Client: My target is a bacterial RelE/ParE family toxin from a type II toxin-antitoxin system. The site is largely helical and mixes greasy side chains with polar and acidic ones, so a binder has to cover the first kind without stranding the second away from water. I am starting from a nanobody.

The target sequence: MEWKSSAIRELKSLPKEVVPKITQIVGDLSANPYPHGVKKLSGSEHTFRIREGSYRVVYRITKSSSLIEITRIGHRKDVYVR

The starting nanobody: QVQLVESGGGLVQAGGSLRLSCAASGFTISDYSIAWYRQAPGKEREWVAAISRRGAYARYADSVKGRFTISRDNAKNTVYLQMNSLKPEDTAVYYCNVNNFGYGPIFKSYWGQGTQVTVSA

A model of the two together, with the target as the first chain:
């Protein structure tokens, strides 16, 4: 599992009480990359999003579903704002 | 103090089997997903297998599917890698890893010292 530097910064900016739950669901992607409620994002065949409450985790799966890269983490408002 | 200790490596002939153990101390392993990695000399560390917190899901690299089985015994605070039908290409140091330990600095990767697996032709 890999992390974009920007995703690391986004996670560190989350409320302290949210970080443990997000960390646990992200960790489980290593064993289950397509959990219940996952959504494939349009514009890429390999980009996915999962939810935890009002928060979103965006990740990419490449090369035989062996590599998972966490690309974005944030509140649903922040993930869609440019 | 948080510690992971790998064991069960050794020298084995091709077609043989080994069972690796990853024993955790200083934390409850059932709260975390665990992965096995391996690194052969002169190569990058590669992912081998992962198991979810409750053990309901396991995933494997294509090179080991059908030969390796990851499991956990949360009562013993331990994760296992059963390696069957071993090949010379499986020769490496094997590491277990706790991705995203805790919720403080989430990028503390906990790596054990590793256990050597050598598969002779």
């Amino acid at each position: 599992m890999e992390w974009k530097s920007s995703a690391i910064r986004e996670l560190k900016s989350l409320p302290k009480e949210v970080v443990p739950k997000i960390t646990q669901i992200v960790g489980d992607l290593s064993a289950n990359p397509y959990p219940h409620g996952v959504k494939k994002l349009s514009g890429s065949e390999h980009t996915f999003r999962i939810r935890e409450g009002s928060y979103r985790v965006v990740y990419r799966i490449t090369k035989s579903s062996s590599l998972i890269e966490i690309t974005r983490i944030g509140h649903r408002k922040d993930v869609y704002v440019r | 103090q948080v510690q992971l200790v790998e064991s069960g490596g050794g020298l084995v002939q091709a077609g043989g089997s080994l069972r690796l153990s990853c024993a955790a101390s200083g934390f409850t392993i059932s709260d975390y997903s665990i992965a096995w990695y391996r690194q052969a000399p002169g190569k990058e560390r590669e992912w081998v297998a992962a198991i979810s917190r409750r053990g309901a899901y396991a995933r494997y690299a294509d090179s080991v599917k059908g030969r390796f089985t990851i499991s956990r015994d949360n009562a013993k605070n331990t994760v296992y890698l059963q390696m069957n039908s071993l090949k010379p290409e499986d020769t490496a140091v094997y590491y277990c890893n706790v991705n995203n330990f805790g919720y403080g600095p989430i990028f503390k990767s906990y790596w054990g010292q590793g256990t050597q697996v050598t598969v002779s032709a």

Consultant: All structures and effects here come from prediction and may not reflect real binding. Numbering is sequential along each chain, with no antibody scheme. Mutations are always in the binder, and each candidate is compared with the parent sequence, meaning the best design so far.

Client: Is the effect of S52E, N100P, Y103A and F107K on predicted affinity positive, negative or null?

Consultant: Strongly negative in the prediction, with no reliable complex. In the parent, CDR3 residues N100 and Y103 rest on target T23 and P20, while F107 lies against target W3, I8, L11 and K12. Lysine brings charge to that mostly greasy patch, a plausible cost, but the other mutations may contribute.

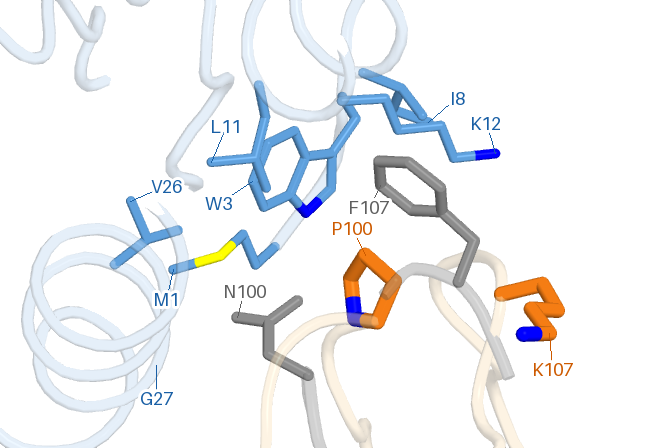
N100P and F107K near target W3, I8, L11 and V26, with old side chains gray, new ones orange and target residues blue. Throughout, dashed lines are the polar contacts of just the one model drawn; the text follows the consensus of the predictions, so the two can differ.

Client: How would you classify predicted binding with R53K and F107Q: increased, decreased or unchanged?

Consultant: Greatly decreased, the model says, and the binding mode is uncertain. R53 in CDR2 hydrogen-bonds to target Q24 and forms a salt bridge with target D28. Lysine keeps the charge but changes the bonding geometry, while glutamine puts a polar group on the greasy patch. Either could matter.

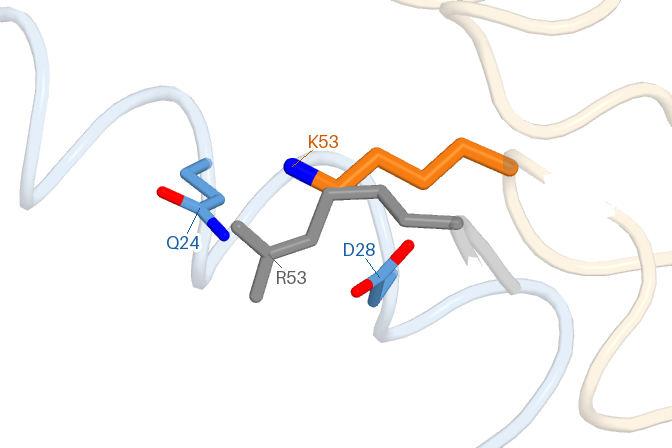
R53K beside target Q24 and D28.

Client: Do R53T, R59L, G102S and Y103W help or hurt?

Consultant: They are predicted to hurt badly, leaving no dependable docking. Threonine cannot reproduce the R53 salt bridge. R59, also in CDR2, hydrogen-bonds to the backbone of target S30 and S65, which a leucine side chain cannot do. The CDR3 mutations further blur the cause.

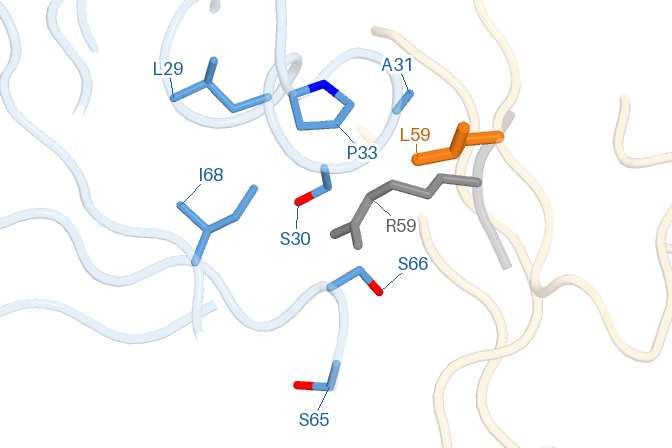
R59L near target S30, A31, P33 and S65.

Client: Is the R53Y, N100Q candidate expected to bind more or less avidly than the parent?

Consultant: Much less avidly, by prediction, with no trustworthy placement. Tyrosine sets a bulky neutral ring by target D28, and glutamine lengthens the side chain next to target T23. Crowding is possible at either spot.

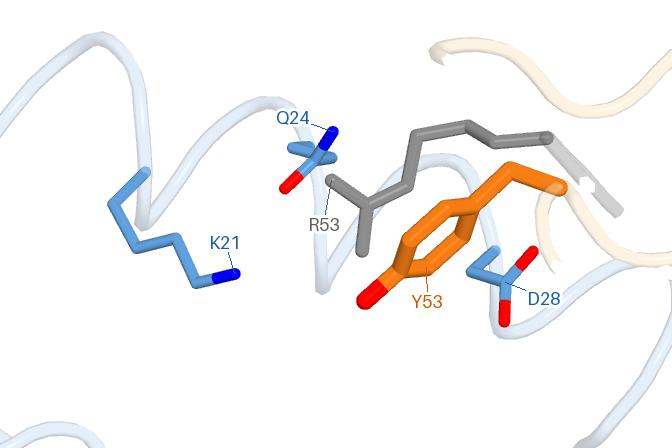
R53Y beside target K21, Q24 and D28.

Client: Are S52V and A58T predicted to strengthen or weaken binding?

Consultant: They are predicted to weaken it sharply, and the model settles on no complex. In CDR2, S52 only grazes target D28 and A31, and A58 grazes that same alanine. Both replacements add branching, but such light contacts do not explain the loss.

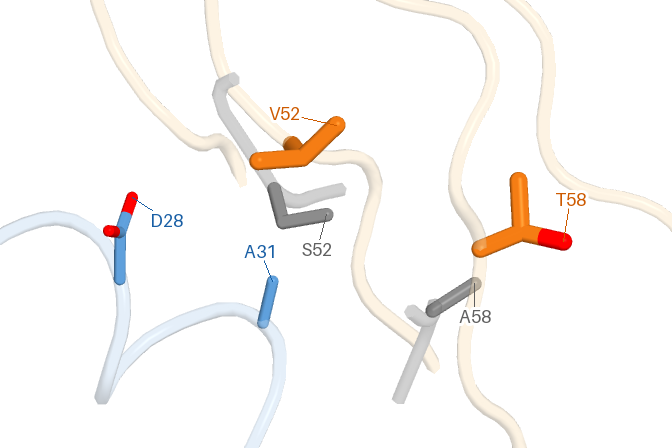
S52V and A58T near target D28 and A31.

Client: Is weaker binding predicted for R53H with F107L?

Consultant: No, better binding is predicted, and this becomes the parent sequence. H53 gives up the salt bridge but hydrogen-bonds to target D28 and stays against target Q24. L107 still covers target W3 and L11. Elsewhere, binder D31 gains a backbone hydrogen bond to target Q24, S52 settles against target D28, and N100 meets target W3. I infer that a compact polar ring and a smaller hydrophobe fit well, though neither is tested alone.

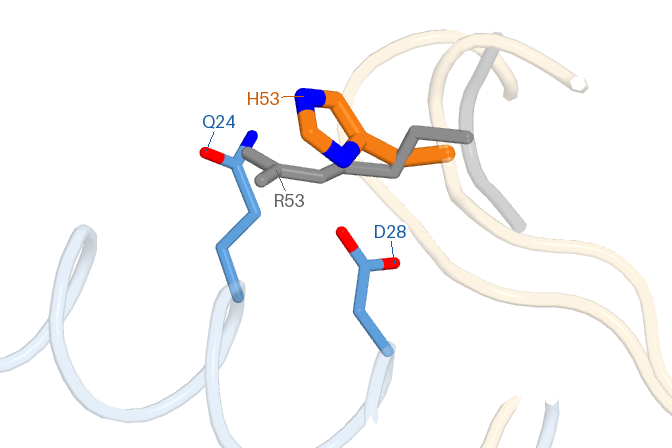
R53H beside target Q24 and D28.

Client: Is the effect of Y57A and G102I positive, negative or null?

Consultant: About null in the prediction, so the parent stays. Trimming Y57 in CDR2 keeps contact with target A31 but loses target N32. I102 in CDR3 reaches target V19 and T23, where glycine made no steady contact, while Y103 leaves that valine. Gains and losses may cancel.

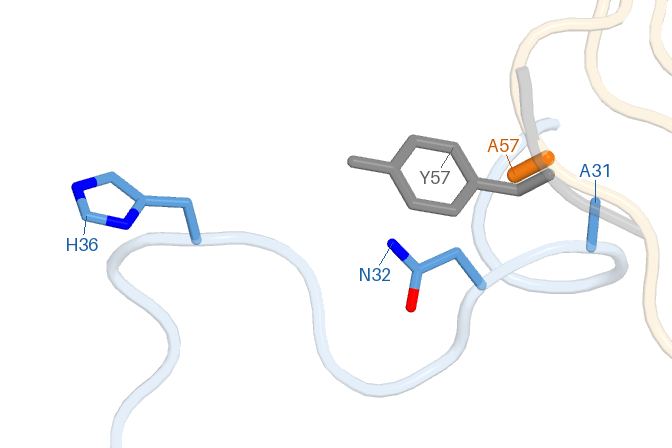
Y57A near target A31, N32 and H36.

Client: With D31S and Y57A, is modelled binding increased, decreased or unchanged?

Consultant: Predicted binding is greatly decreased, with no credible docking. D31 in CDR1 bonds to target Q24 through its backbone, which serine also has. Perhaps losing the Y57 ring costs more without I102 to compensate, but that is an inference.

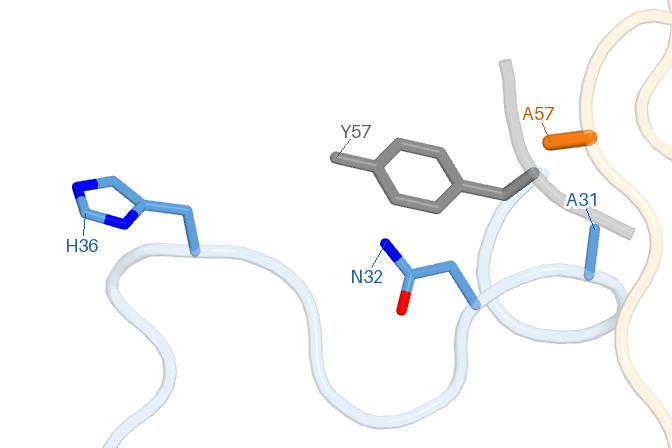
Y57A and the neighboring target residues A31, N32 and H36.

Client: Does pairing Y57N with N100F help or hurt?

Consultant: It hurts greatly in the model, which cannot place the binder reliably. Asparagine offers target A31 and N32 less surface than Y57 does. In this parent, N100 hydrogen-bonds to target W3, and phenylalanine removes that option while demanding more room.

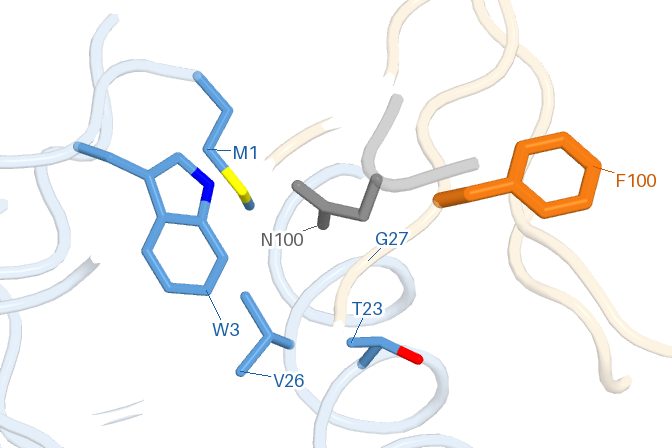
N100F, overlaid on the parent's pose, near target M1, W3, T23, V26 and G27.

Client: Is a candidate with Y57Q, R59Y, N99K and N100T expected to bind more or less avidly?

Consultant: Far less avidly, the prediction suggests, and its position is unresolved. It replaces the Y57 ring, the R59 group that bonds to the target backbone, and the N100 amide beside target W3. It also adds charge at CDR3 position 99, which has no steady contact. No single cause stands out.

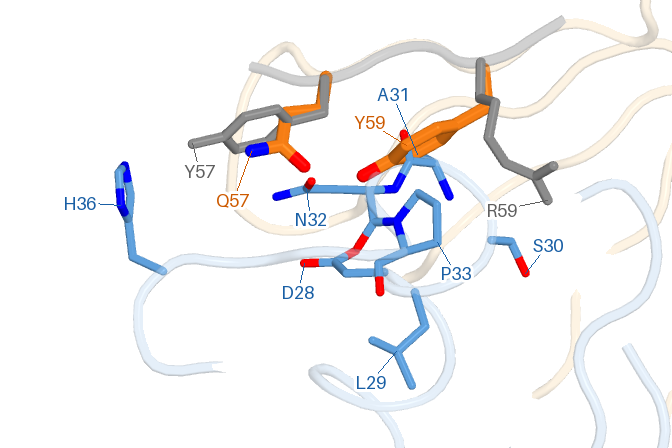
R59Y and Y57Q, overlaid on the parent's pose, near target S30, A31, N32 and P33.

Client: Are H53R and N100D predicted to strengthen or weaken binding?

Consultant: They are predicted to weaken it. R53 restores the salt bridge to target D28, and binder S33 and R59 gain hydrogen bonds. However, D100 loses hold of target W3, and S52 slips off target D28. Extra polar links evidently do not guarantee a better interface.

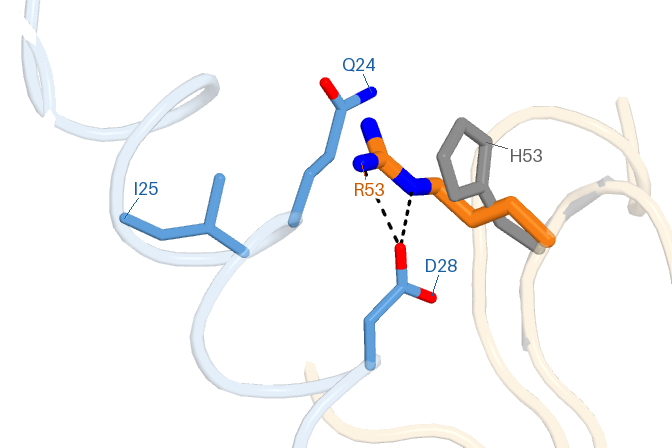
H53R beside target Q24, I25 and D28.

Client: Is weaker binding expected from Y57Q with I106Q?

Consultant: Yes, much weaker binding is predicted. Q57 still touches target A31 and N32, and CDR3 position 106 loses only a glancing contact with target K12. The wider changes may matter more: binder F101 moves onto target W3 and L11, N100 loses that tryptophan, and A50 leaves target A31.

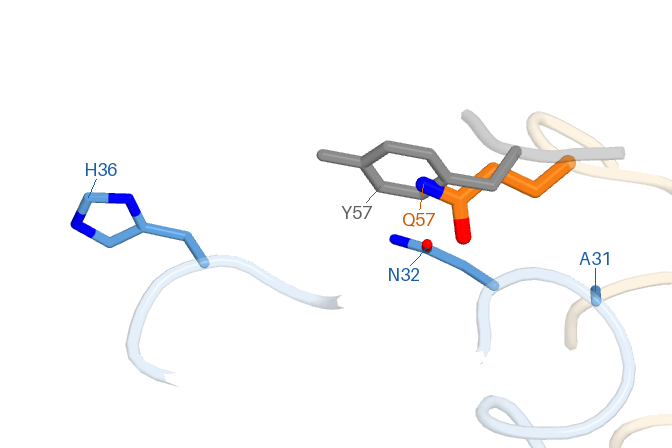
Y57Q near target A31, N32 and H36.

Client: Is the effect of S33R and I106L positive, negative or null?

Consultant: Strongly negative by prediction, with no convincing complex. S33 in CDR1 sits against target G27 and bonds to its backbone. Glycine lets a partner come very close, so arginine probably lacks room. I106L is a mild swap at a marginal contact, though I cannot exclude it.

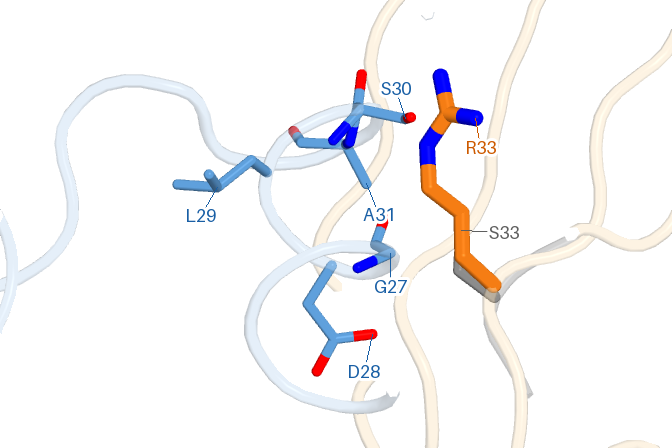
S33R, overlaid on the parent's pose, near target G27, D28 and S30.

Client: How would you classify predicted binding with D31S, S52D, Y57V and A58V?

Consultant: Greatly decreased in the model, with no settled binding mode. S52 lies against target D28, so aspartate there could repel it. The valines also reshape CDR2 beside target A31, and the individual costs cannot be separated.

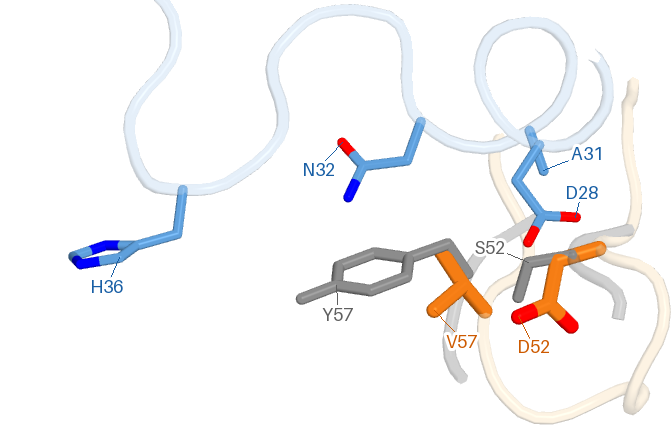
Y57V and S52D near target D28, A31 and N32.

Client: Do S33A and G102I help or hurt?

Consultant: They are predicted to help, and both enter the parent sequence. A33 gives up the hydrogen bond but stays snug against target G27. I102 again covers target V19 and T23 as Y103 leaves the valine, and binder N99 gains a bond to the backbone of target M1. Small size seems to matter more than a hydroxyl at 33. G102I breaks even alongside Y57A, so keeping the tyrosine may also count.

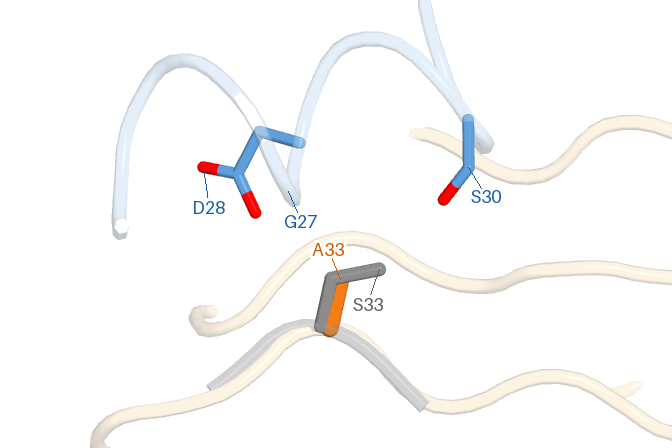
S33A beside target G27, D28 and S30.

Client: Is the D31S, A33G, H53R, P105D candidate expected to bind more or less avidly?

Consultant: Much less avidly, according to the prediction. S31 lacks the backbone bond to target Q24, G33 only brushes target G27, and N100 packs less closely with target W3. D105 in CDR3 merely skims target K12 and K16. R53 regains its salt bridge and L107 reaches target I8, but these apparently cannot offset the looser fit.

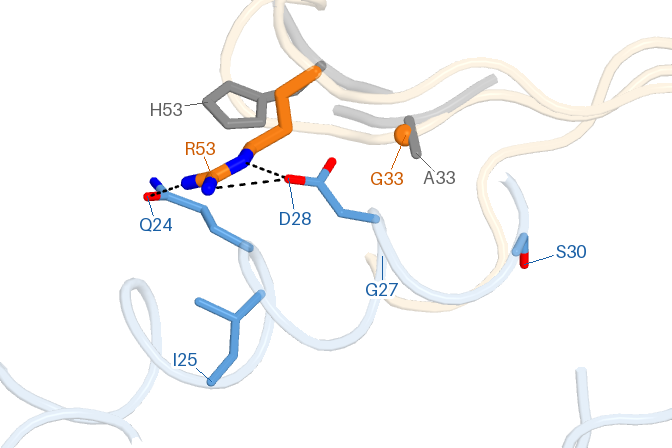
H53R and A33G near target Q24, G27 and D28.

Client: Are D31S, A58T, N99E and N100G predicted to strengthen or weaken binding?

Consultant: They are predicted to strengthen it, and all four join the parent sequence. E99 trades the bond to target M1 for one to target S30, and lies against target G27. Framework Y37 now bonds to the backbone of target M1. G100 gives up its bond to target W3, L107 leaves target W3 and L11, and I102 leaves target V19. S31 keeps the backbone bond to target Q24, and T58 still just grazes target A31. Glycine may let CDR3 resettle around E99, but no mutation is isolated.

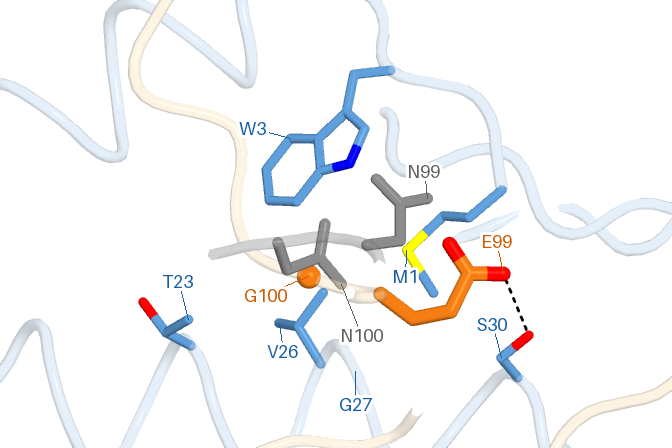
N100G and N99E near target M1, W3, G27 and S30.

Client: Is weaker binding predicted for F101V with P105D?

Consultant: No, comparable binding is expected, so the parent stays. V101 rests on target T23, which phenylalanine only brushes, and position 105 makes no steady contact either way. These CDR3 positions seem to carry little of this interface.

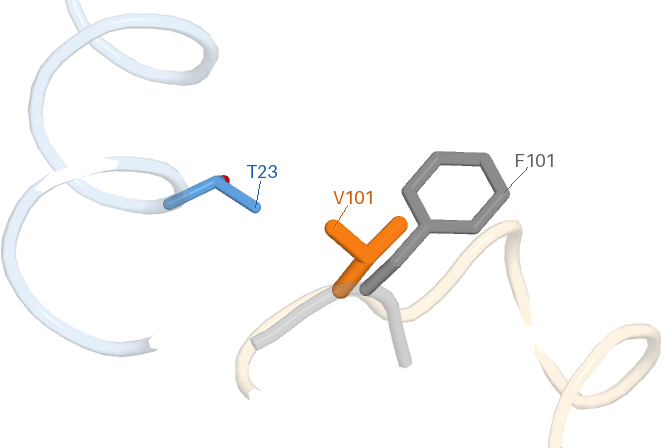
F101V beside target T23.

Client: Is the effect of T58I and R59P positive, negative or null?

Consultant: The predicted effect is strongly negative, and no reliable complex emerges. T58 hardly meets the target, but R59 bonds to the backbone of target S30 and S65 and lies across target A31 and P33. Proline cannot make those bonds and may distort the binder's backbone, making it the likelier cause.

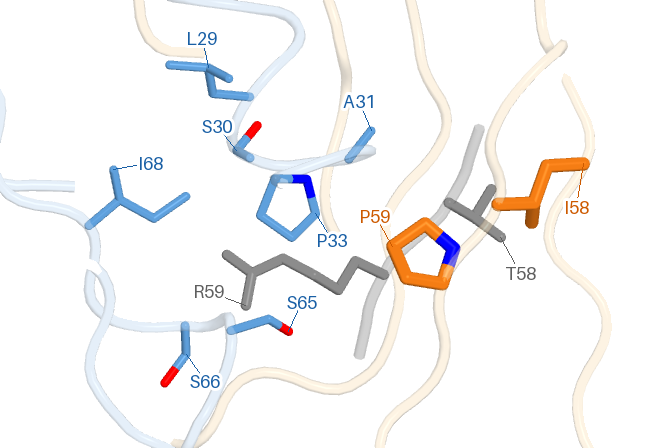
R59P and T58I near target S30, A31, P33 and S65.

Client: Which design is best overall, and what does this target want?

Consultant: The best carries D31S, S33A, R53H, A58T, N99E, N100G, G102I and F107L. It is predicted to bind far better than the start, with a confidently modelled interface.

Its sequence: QVQLVESGGGLVQAGGSLRLSCAASGFTISSYAIAWYRQAPGKEREWVAAISHRGAYTRYADSVKGRFTISRDNAKNTVYLQMNSLKPEDTAVYYCNVEGFIYGPILKSYWGQGTQVTVSA

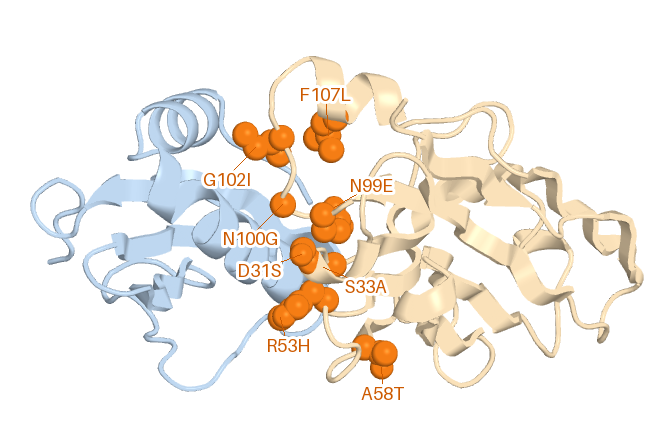
The whole final complex, with the target pale blue, the binder pale orange and side chains that differ from the start as orange spheres.

Consultant: The predictions favor a close fit along the target helix from Q24 to A31. On the binder, that means small residues at 33 and 52, histidine at 53 bonding to target D28, and glutamate at 99 bonding to target S30, alongside glycine at 100. Position 31 contributes through its backbone.

They also favor keeping Y57 over target A31 and N32, and R59 for its bonds to the target backbone. The greasy patch of target W3, I8 and L11 suits a hydrophobic partner, which in the final model is I102, with Y103 against target V19. Framework Y37 and W47 complete the interface at target M1 and S66.

The predictions argue against bulk at 33 or 100, acid at 52, replacing R59, and choosing arginine at 53 merely for its salt bridge. Every candidate combines mutations, so these preferences remain inferences.